# Editing a minibinder against a cyanobacterial DUF2007 protein

The target was a DUF2007 domain-containing protein from Cyanobacteriota, or possibly one domain of it. Its site was largely helical and mixed nonpolar, aromatic and charged side chains.

Target sequence: MSERVYYNPRMPLAVYRELAAHLQLLDGVSVRLLPQTCSHFDYGLSQIAGIAVAVPPTLDRDAQARCEEILEHYGLQHGGWQC

Starting 64-residue minibinder: SNIREKFKKLEVFVKTGILPEIKKEPGGKEAIKQVIIHFKSYKKSYPKEYHIGLDEIIKLLENQ

All structures and effects on binding described here were computed, not measured. Each design was compared with the parent sequence, the best found up to that point. The first parent, the starting minibinder, had no reliable placement on the target.

## Design 1: Tyr42Phe

The Tyr42Phe substitution enhanced predicted affinity for the target. The binder now adopted a defined pose, with Phe42, in its second helix, resting against target His22, Ile70, His73 and Tyr74. Only a hydroxyl had been removed, which suggested that this ring-lined patch preferred a wholly nonpolar partner. The edit was kept.

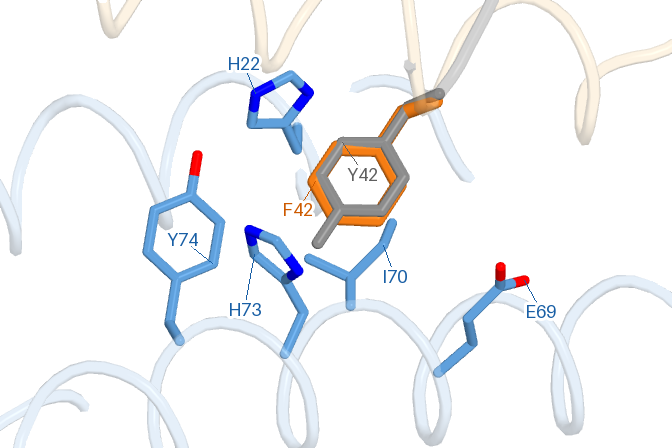
Tyr42Phe, with the old side chain in gray, the new in orange, and target His22, Glu69, Ile70, His73 and Tyr74 in blue. Each close-up shows one of several predicted models, with close polar atoms joined by dashes; the discussion ignores those that don't recur across predictions.

## Design 2: Phe7Tyr + Gln34Met + Phe39Met + Tyr46Gln

In this binder, the four edits reduced predicted binding and were dropped. Binder Phe7 had touched target Leu25, binder Phe39 target His22, and binder Tyr46 both, while Gln34 had no steady partner. The pose became uncertain, perhaps because several aromatic contacts changed at once.

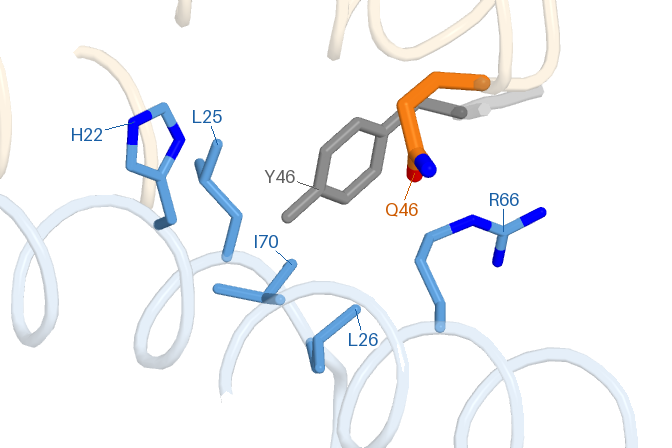
Tyr46Gln overlaid on the parent pose, with target His22, Leu25, Leu26 and Arg66.

## Design 3: Tyr46His

When the binder took on Tyr46His, the result was a large predicted loss of binding. From a binder loop, Tyr46 had hydrogen-bonded to the backbone of target His22 and lain against target Leu25, Leu26 and Arg66. Histidine left no dependable pose, suggesting that this particular parent relied on tyrosine's reach.

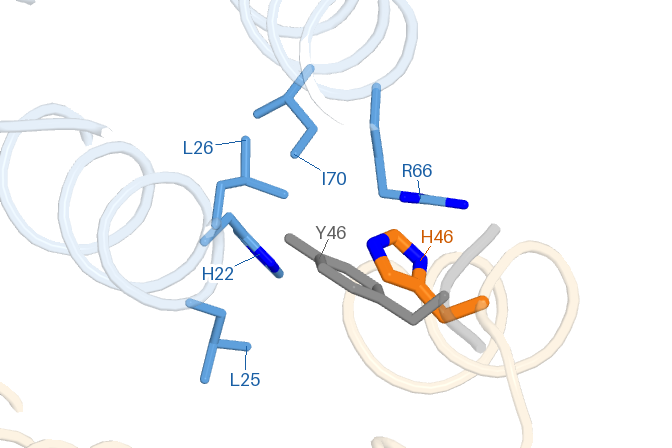
Tyr46His overlaid on the parent pose, with target His22, Leu25, Leu26 and Arg66.

## Design 4: Gly17Glu

The Gly17Glu substitution was essentially neutral with respect to predicted affinity. This first-helix position kept its backbone hydrogen bond to target Arg17 and added a salt bridge to it. Binder Lys6 gained a hydrogen bond to the target Leu25 backbone, but binder Glu21 and Ser45 lost packing against target Ala14 and Arg66, respectively. These changes may have cancelled out, and the parent sequence stood.

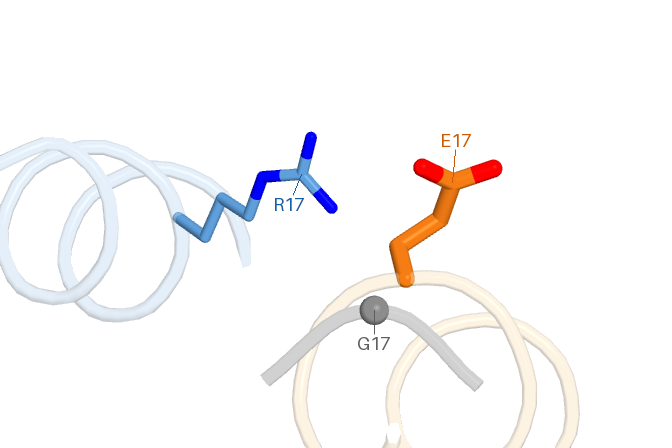
Gly17Glu beside target Arg17.

## Design 5: His38Leu

In this binder, His38Leu sharply reduced computed binding. His38, in the second helix, had hydrogen-bonded to target Glu18 and Gln77 and leaned on target His73. A leucine side chain cannot form hydrogen bonds, which probably explained why the binder no longer settled into place.

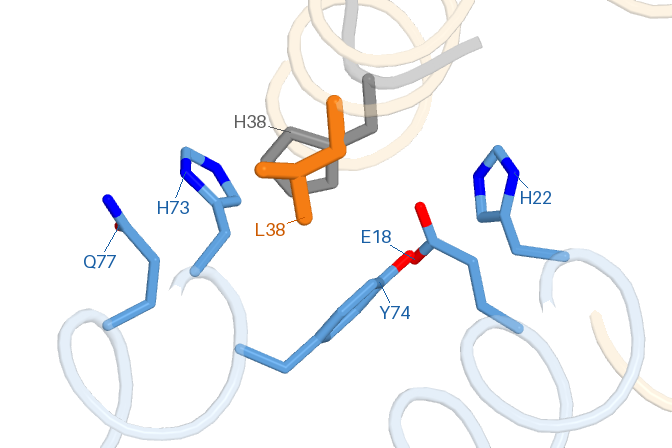
His38Leu with target Glu18, His73 and Gln77.

## Design 6: Leu10Ile + Phe13His + Ser45Ala + Tyr50Lys

Taking on these edits brought a large loss of modelled binding. Binder Leu10 and Phe13 had together covered target Arg17, Ala20, Ala21 and Leu25. Binder Ser45 had hydrogen-bonded to target Arg66 and Glu69, and binder Tyr50 to the target Leu25 backbone. No clear pose survived, and no single edit could be blamed.

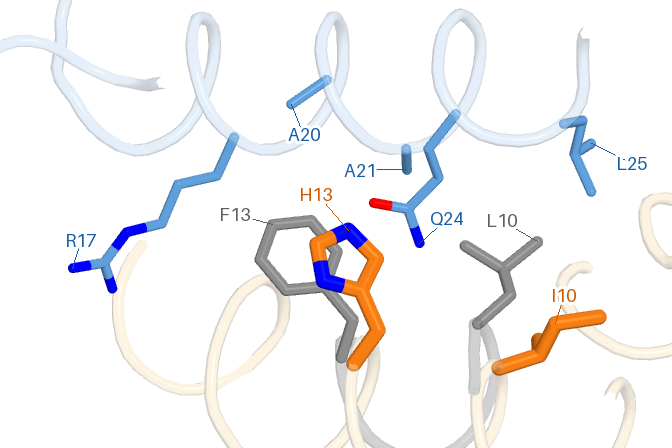
Phe13His + Leu10Ile overlaid on the parent pose, with target Arg17, Ala20, Ala21 and Leu25.

## Design 7: His38Asn + Phe39Leu + Glu49Asp

The triple substitution greatly reduced predicted affinity and left the placement unresolved. It altered both binder His38, the partner of target Glu18 and Gln77, and binder Phe39, which lay against target His22. Glu49, in the binder's third helix, had made no lasting contact. This design alone could not separate their effects.

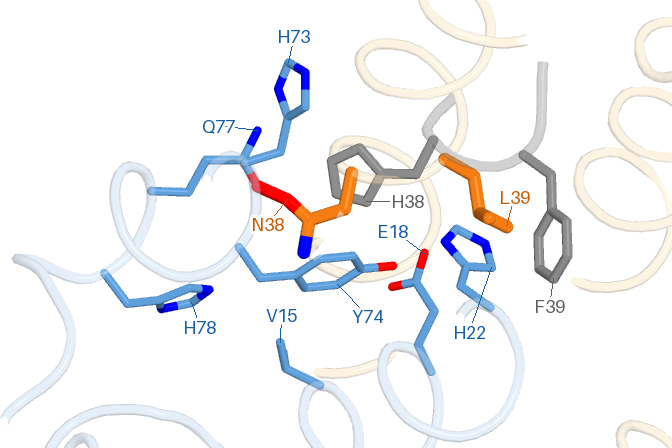
His38Asn + Phe39Leu with target Glu18, His22, His73, Tyr74 and Gln77.

## Design 8: Tyr46Arg

In this binder, Tyr46Arg severely reduced predicted binding, and no trustworthy pose remained. The edit replaced a ring beside target Leu25 and Leu26 with a flexible, positively charged chain. Lost packing and repulsion from target Arg66 were both plausible causes.

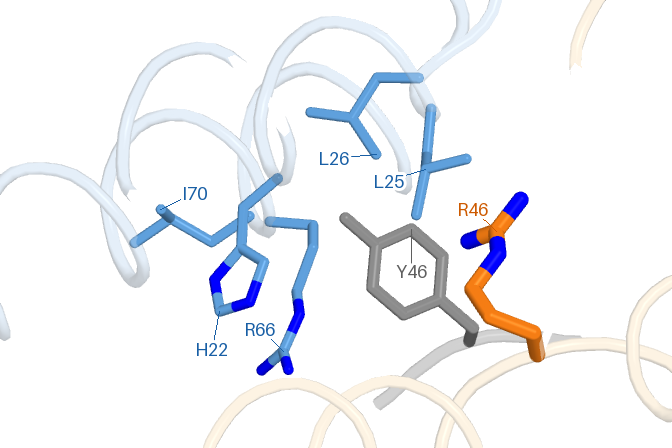
Tyr46Arg with target His22, Leu25, Leu26 and Arg66.

## Design 9: Phe42Glu

When the binder took on Phe42Glu, the computed result was a large loss of binding. The ring that had nestled among target His22, Ile70, His73 and Tyr74 was gone, as was the defined pose. A carboxylate is costly to bury, and the outcome again implied a preference for nonpolar surface here.

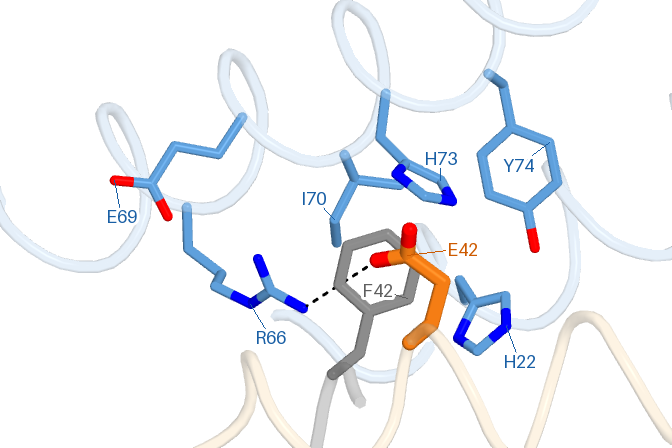
Phe42Glu with target His22, Glu69, Ile70, His73 and Tyr74.

## Design 10: Phe39Leu

The Phe39Leu substitution greatly reduced modelled affinity, leaving the binder's position in doubt. Phe39, in the second helix, had rested on target His22. Because leucine is also nonpolar, the size or flat face of the ring appeared to matter. The parent sequence still carried only Tyr42Phe.

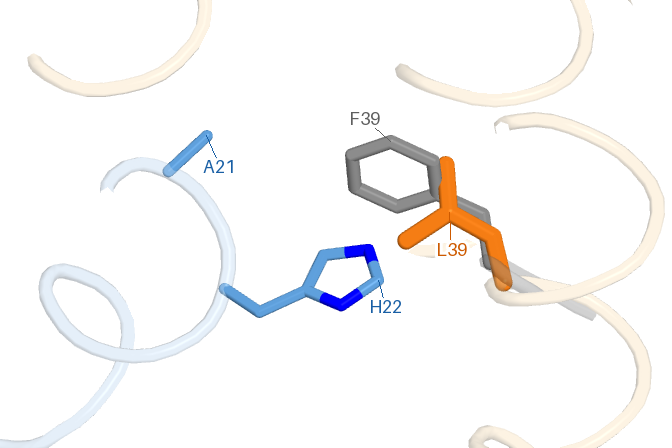
Phe39Leu with target Ala21 and His22.

## Design 11: His38Asn

In this binder, His38Asn strongly boosted predicted binding. Asparagine kept the hydrogen bond to target Glu18 and traded the one to target Gln77 for bonds to target His73 and Tyr74. Binder Phe42 also gained contact with target Glu69. The compact amide, both donor and acceptor, seemed to fit this polar cluster better, which pointed to Phe39Leu as the likely liability in design 7. The edit was carried forward.

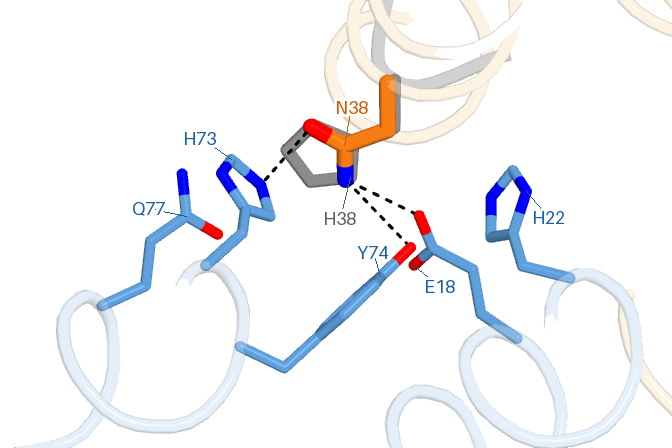
His38Asn with target Glu18, His73, Tyr74 and Gln77.

## Design 12: Gly17Glu + Tyr46His + Ile52Lys

Taking on these edits improved predicted binding, and all three entered the parent sequence. Binder Glu17 again formed a salt bridge with target Arg17. Binder His46 retained only the contact with target Leu25, position 52 stayed off the interface, and binder Phe42 lost touch with target Glu69.

The contacts did not explain the gain, since Gly17Glu alone had been neutral and Tyr46His alone very harmful. Possibly Asn38 had made the binder less dependent on its Tyr46.

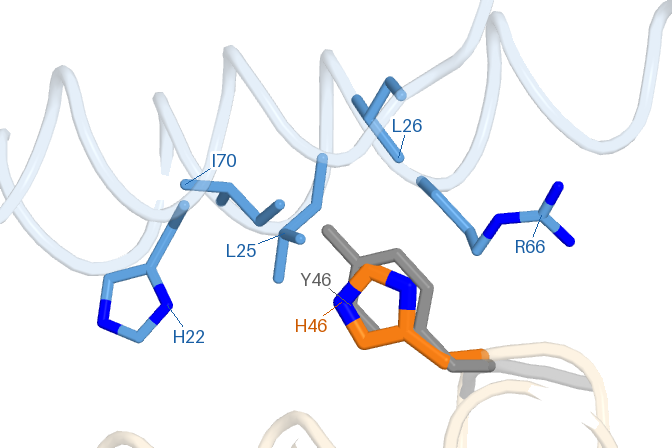
Tyr46His with target His22, Leu25, Leu26 and Arg66.

## Design 13: Glu21Gln + Val35Ser + Ser41Thr + Leu54Phe

The fourfold substitution greatly enhanced computed affinity and was retained. Binder Ser35 hydrogen-bonded to target Glu18, a charged residue that valine had merely touched. Phe54, in the binder's third helix, packed against target Leu25, which leucine had only grazed. Binder Gln21 preserved contact with target Leu13 and Ala14, and position 41 still had no steady partner.

Elsewhere, binder Lys6 and Glu25 gained hydrogen bonds to the target backbone at Leu25 and Leu13, respectively, and binder Ile18 met target Glu18. Binder His46 lost contact with target Leu25, and binder Tyr50 a hydrogen bond to target Asp27. Better polar matching and fuller packing may both have helped, but no edit was isolated.

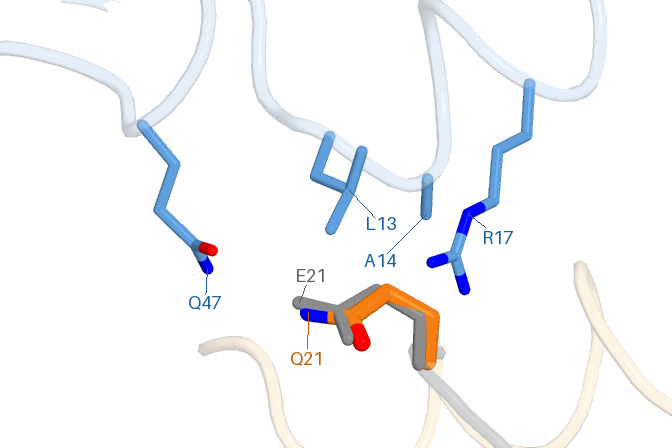
Glu21Gln with target Leu13, Ala14, Arg17 and Gln47.

## Design 14: Lys6Ser + Gln34Tyr + Ser45Asn + His46Ala

In this binder, these edits sharply reduced predicted binding. Binder Lys6 had formed a salt bridge with target Asp27, binder Ser45 had hydrogen-bonded to target Arg66 and Glu69, and binder His46 had lain against that arginine. Binder Gln34 had only brushed the target. The pose became unreliable, perhaps through the combined loss of charge pairing and packing.

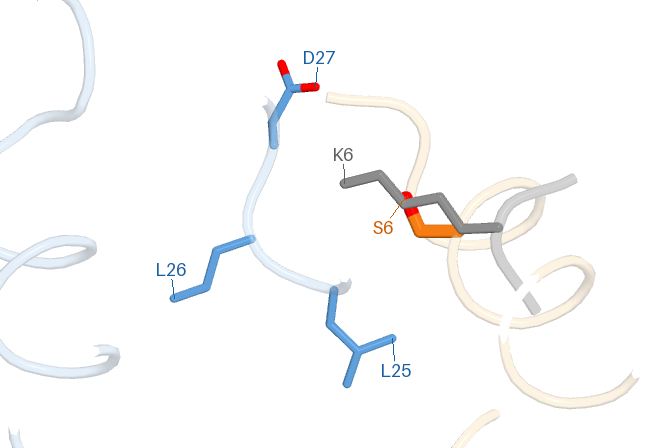
Lys6Ser with target Leu25, Leu26 and Asp27.

## Design 15: Lys6Gly + Glu25Leu + Phe39Met + Phe42Tyr

When the binder took on this set, the result was a large predicted loss of binding, with no settled pose. The edits removed the binder's lysine near target Asp27, its glutamate bonded to the backbone of target Leu13 and Ala14, and its ring against target Glu18 and His22. They also restored the hydroxyl at binder position 42. Any of these could have contributed.

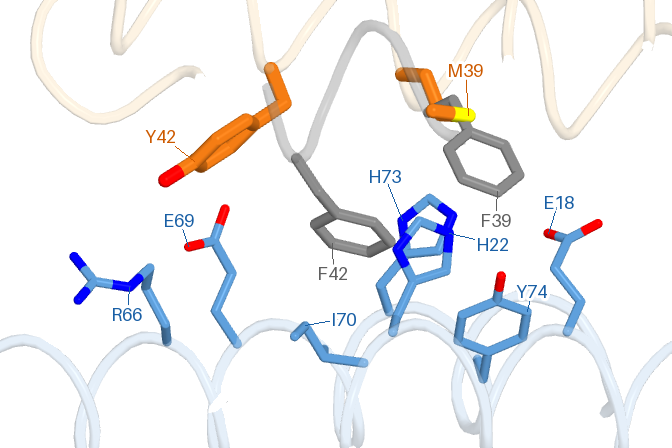
Phe42Tyr + Phe39Met overlaid on the parent pose, with target Glu18, His22, Ile70, His73 and Tyr74.

## Design 16: Asn38His

The Asn38His substitution greatly reduced predicted affinity and was discarded. Without the amide that had bonded to target Glu18, His73 and Tyr74, the binder could not be placed with confidence. Histidine had supported a pose in an earlier parent, but both direct comparisons favored asparagine.

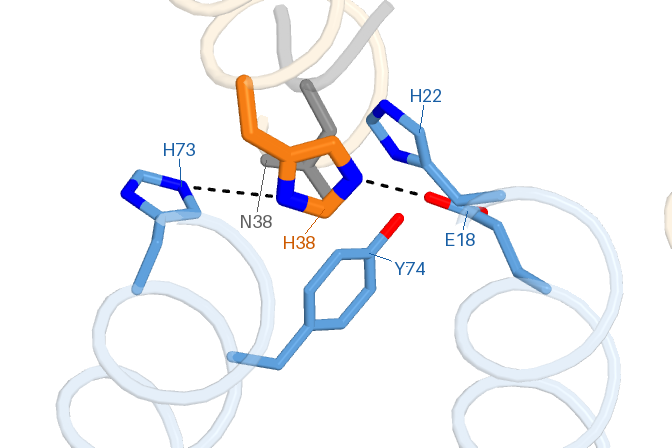
Asn38His with target Glu18, His22, His73 and Tyr74.

## Design 17: His46Tyr

In this binder, His46Tyr did not appreciably alter modelled binding. Tyrosine kept the contact with target Arg66 and added one with target Leu26, while binder Ser45 shifted a hydrogen bond from target Glu69 to Arg66. The choice of ring apparently mattered less once other contacts had developed, and histidine stayed.

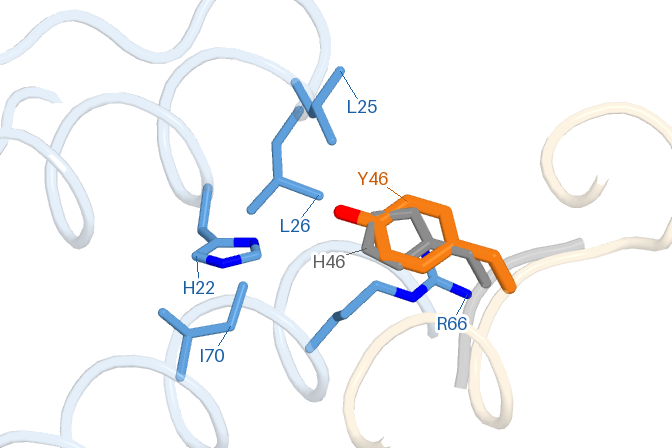
His46Tyr with target His22, Leu25, Leu26 and Arg66.

## The final design

Design 13 was the best overall, with a confidently modelled interface and far better predicted binding than the start. It carried Gly17Glu + Glu21Gln + Val35Ser + His38Asn + Ser41Thr + Tyr42Phe + Tyr46His + Ile52Lys + Leu54Phe.

Final sequence: SNIREKFKKLEVFVKTEILPQIKKEPGGKEAIKQSIINFKTFKKSHPKEYHKGFDEIIKLLENQ

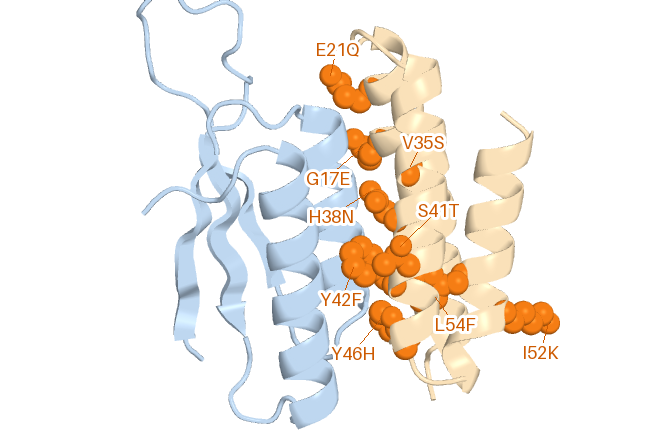
The final complex, with the target in pale blue, the binder in pale orange, and side chains that differ from the start as orange spheres.

## What this target wanted from a binder

The predictions most clearly favored three residues on the binder's second helix: Phe42 against target His22, Ile70, His73 and Tyr74; Phe39 on target His22; and Asn38 hydrogen-bonded to target Glu18, His73 and Tyr74.

Around this core, the favored design covered target Leu25 with nonpolar binder Phe7, Leu10 and Phe54. It paired binder Lys6 and Glu17 with target Asp27 and Arg17, and offered binder Ser35 and Ser45 to target Glu18 and Glu69. None of these was shown to help on its own.

The predictions disfavored a hydroxyl or negative charge at binder position 42, leucine at 39, and leucine or histidine at 38. Position 46 depended on context: tyrosine was strongly preferred to arginine or histidine early on, yet histidine served about as well in the final interface.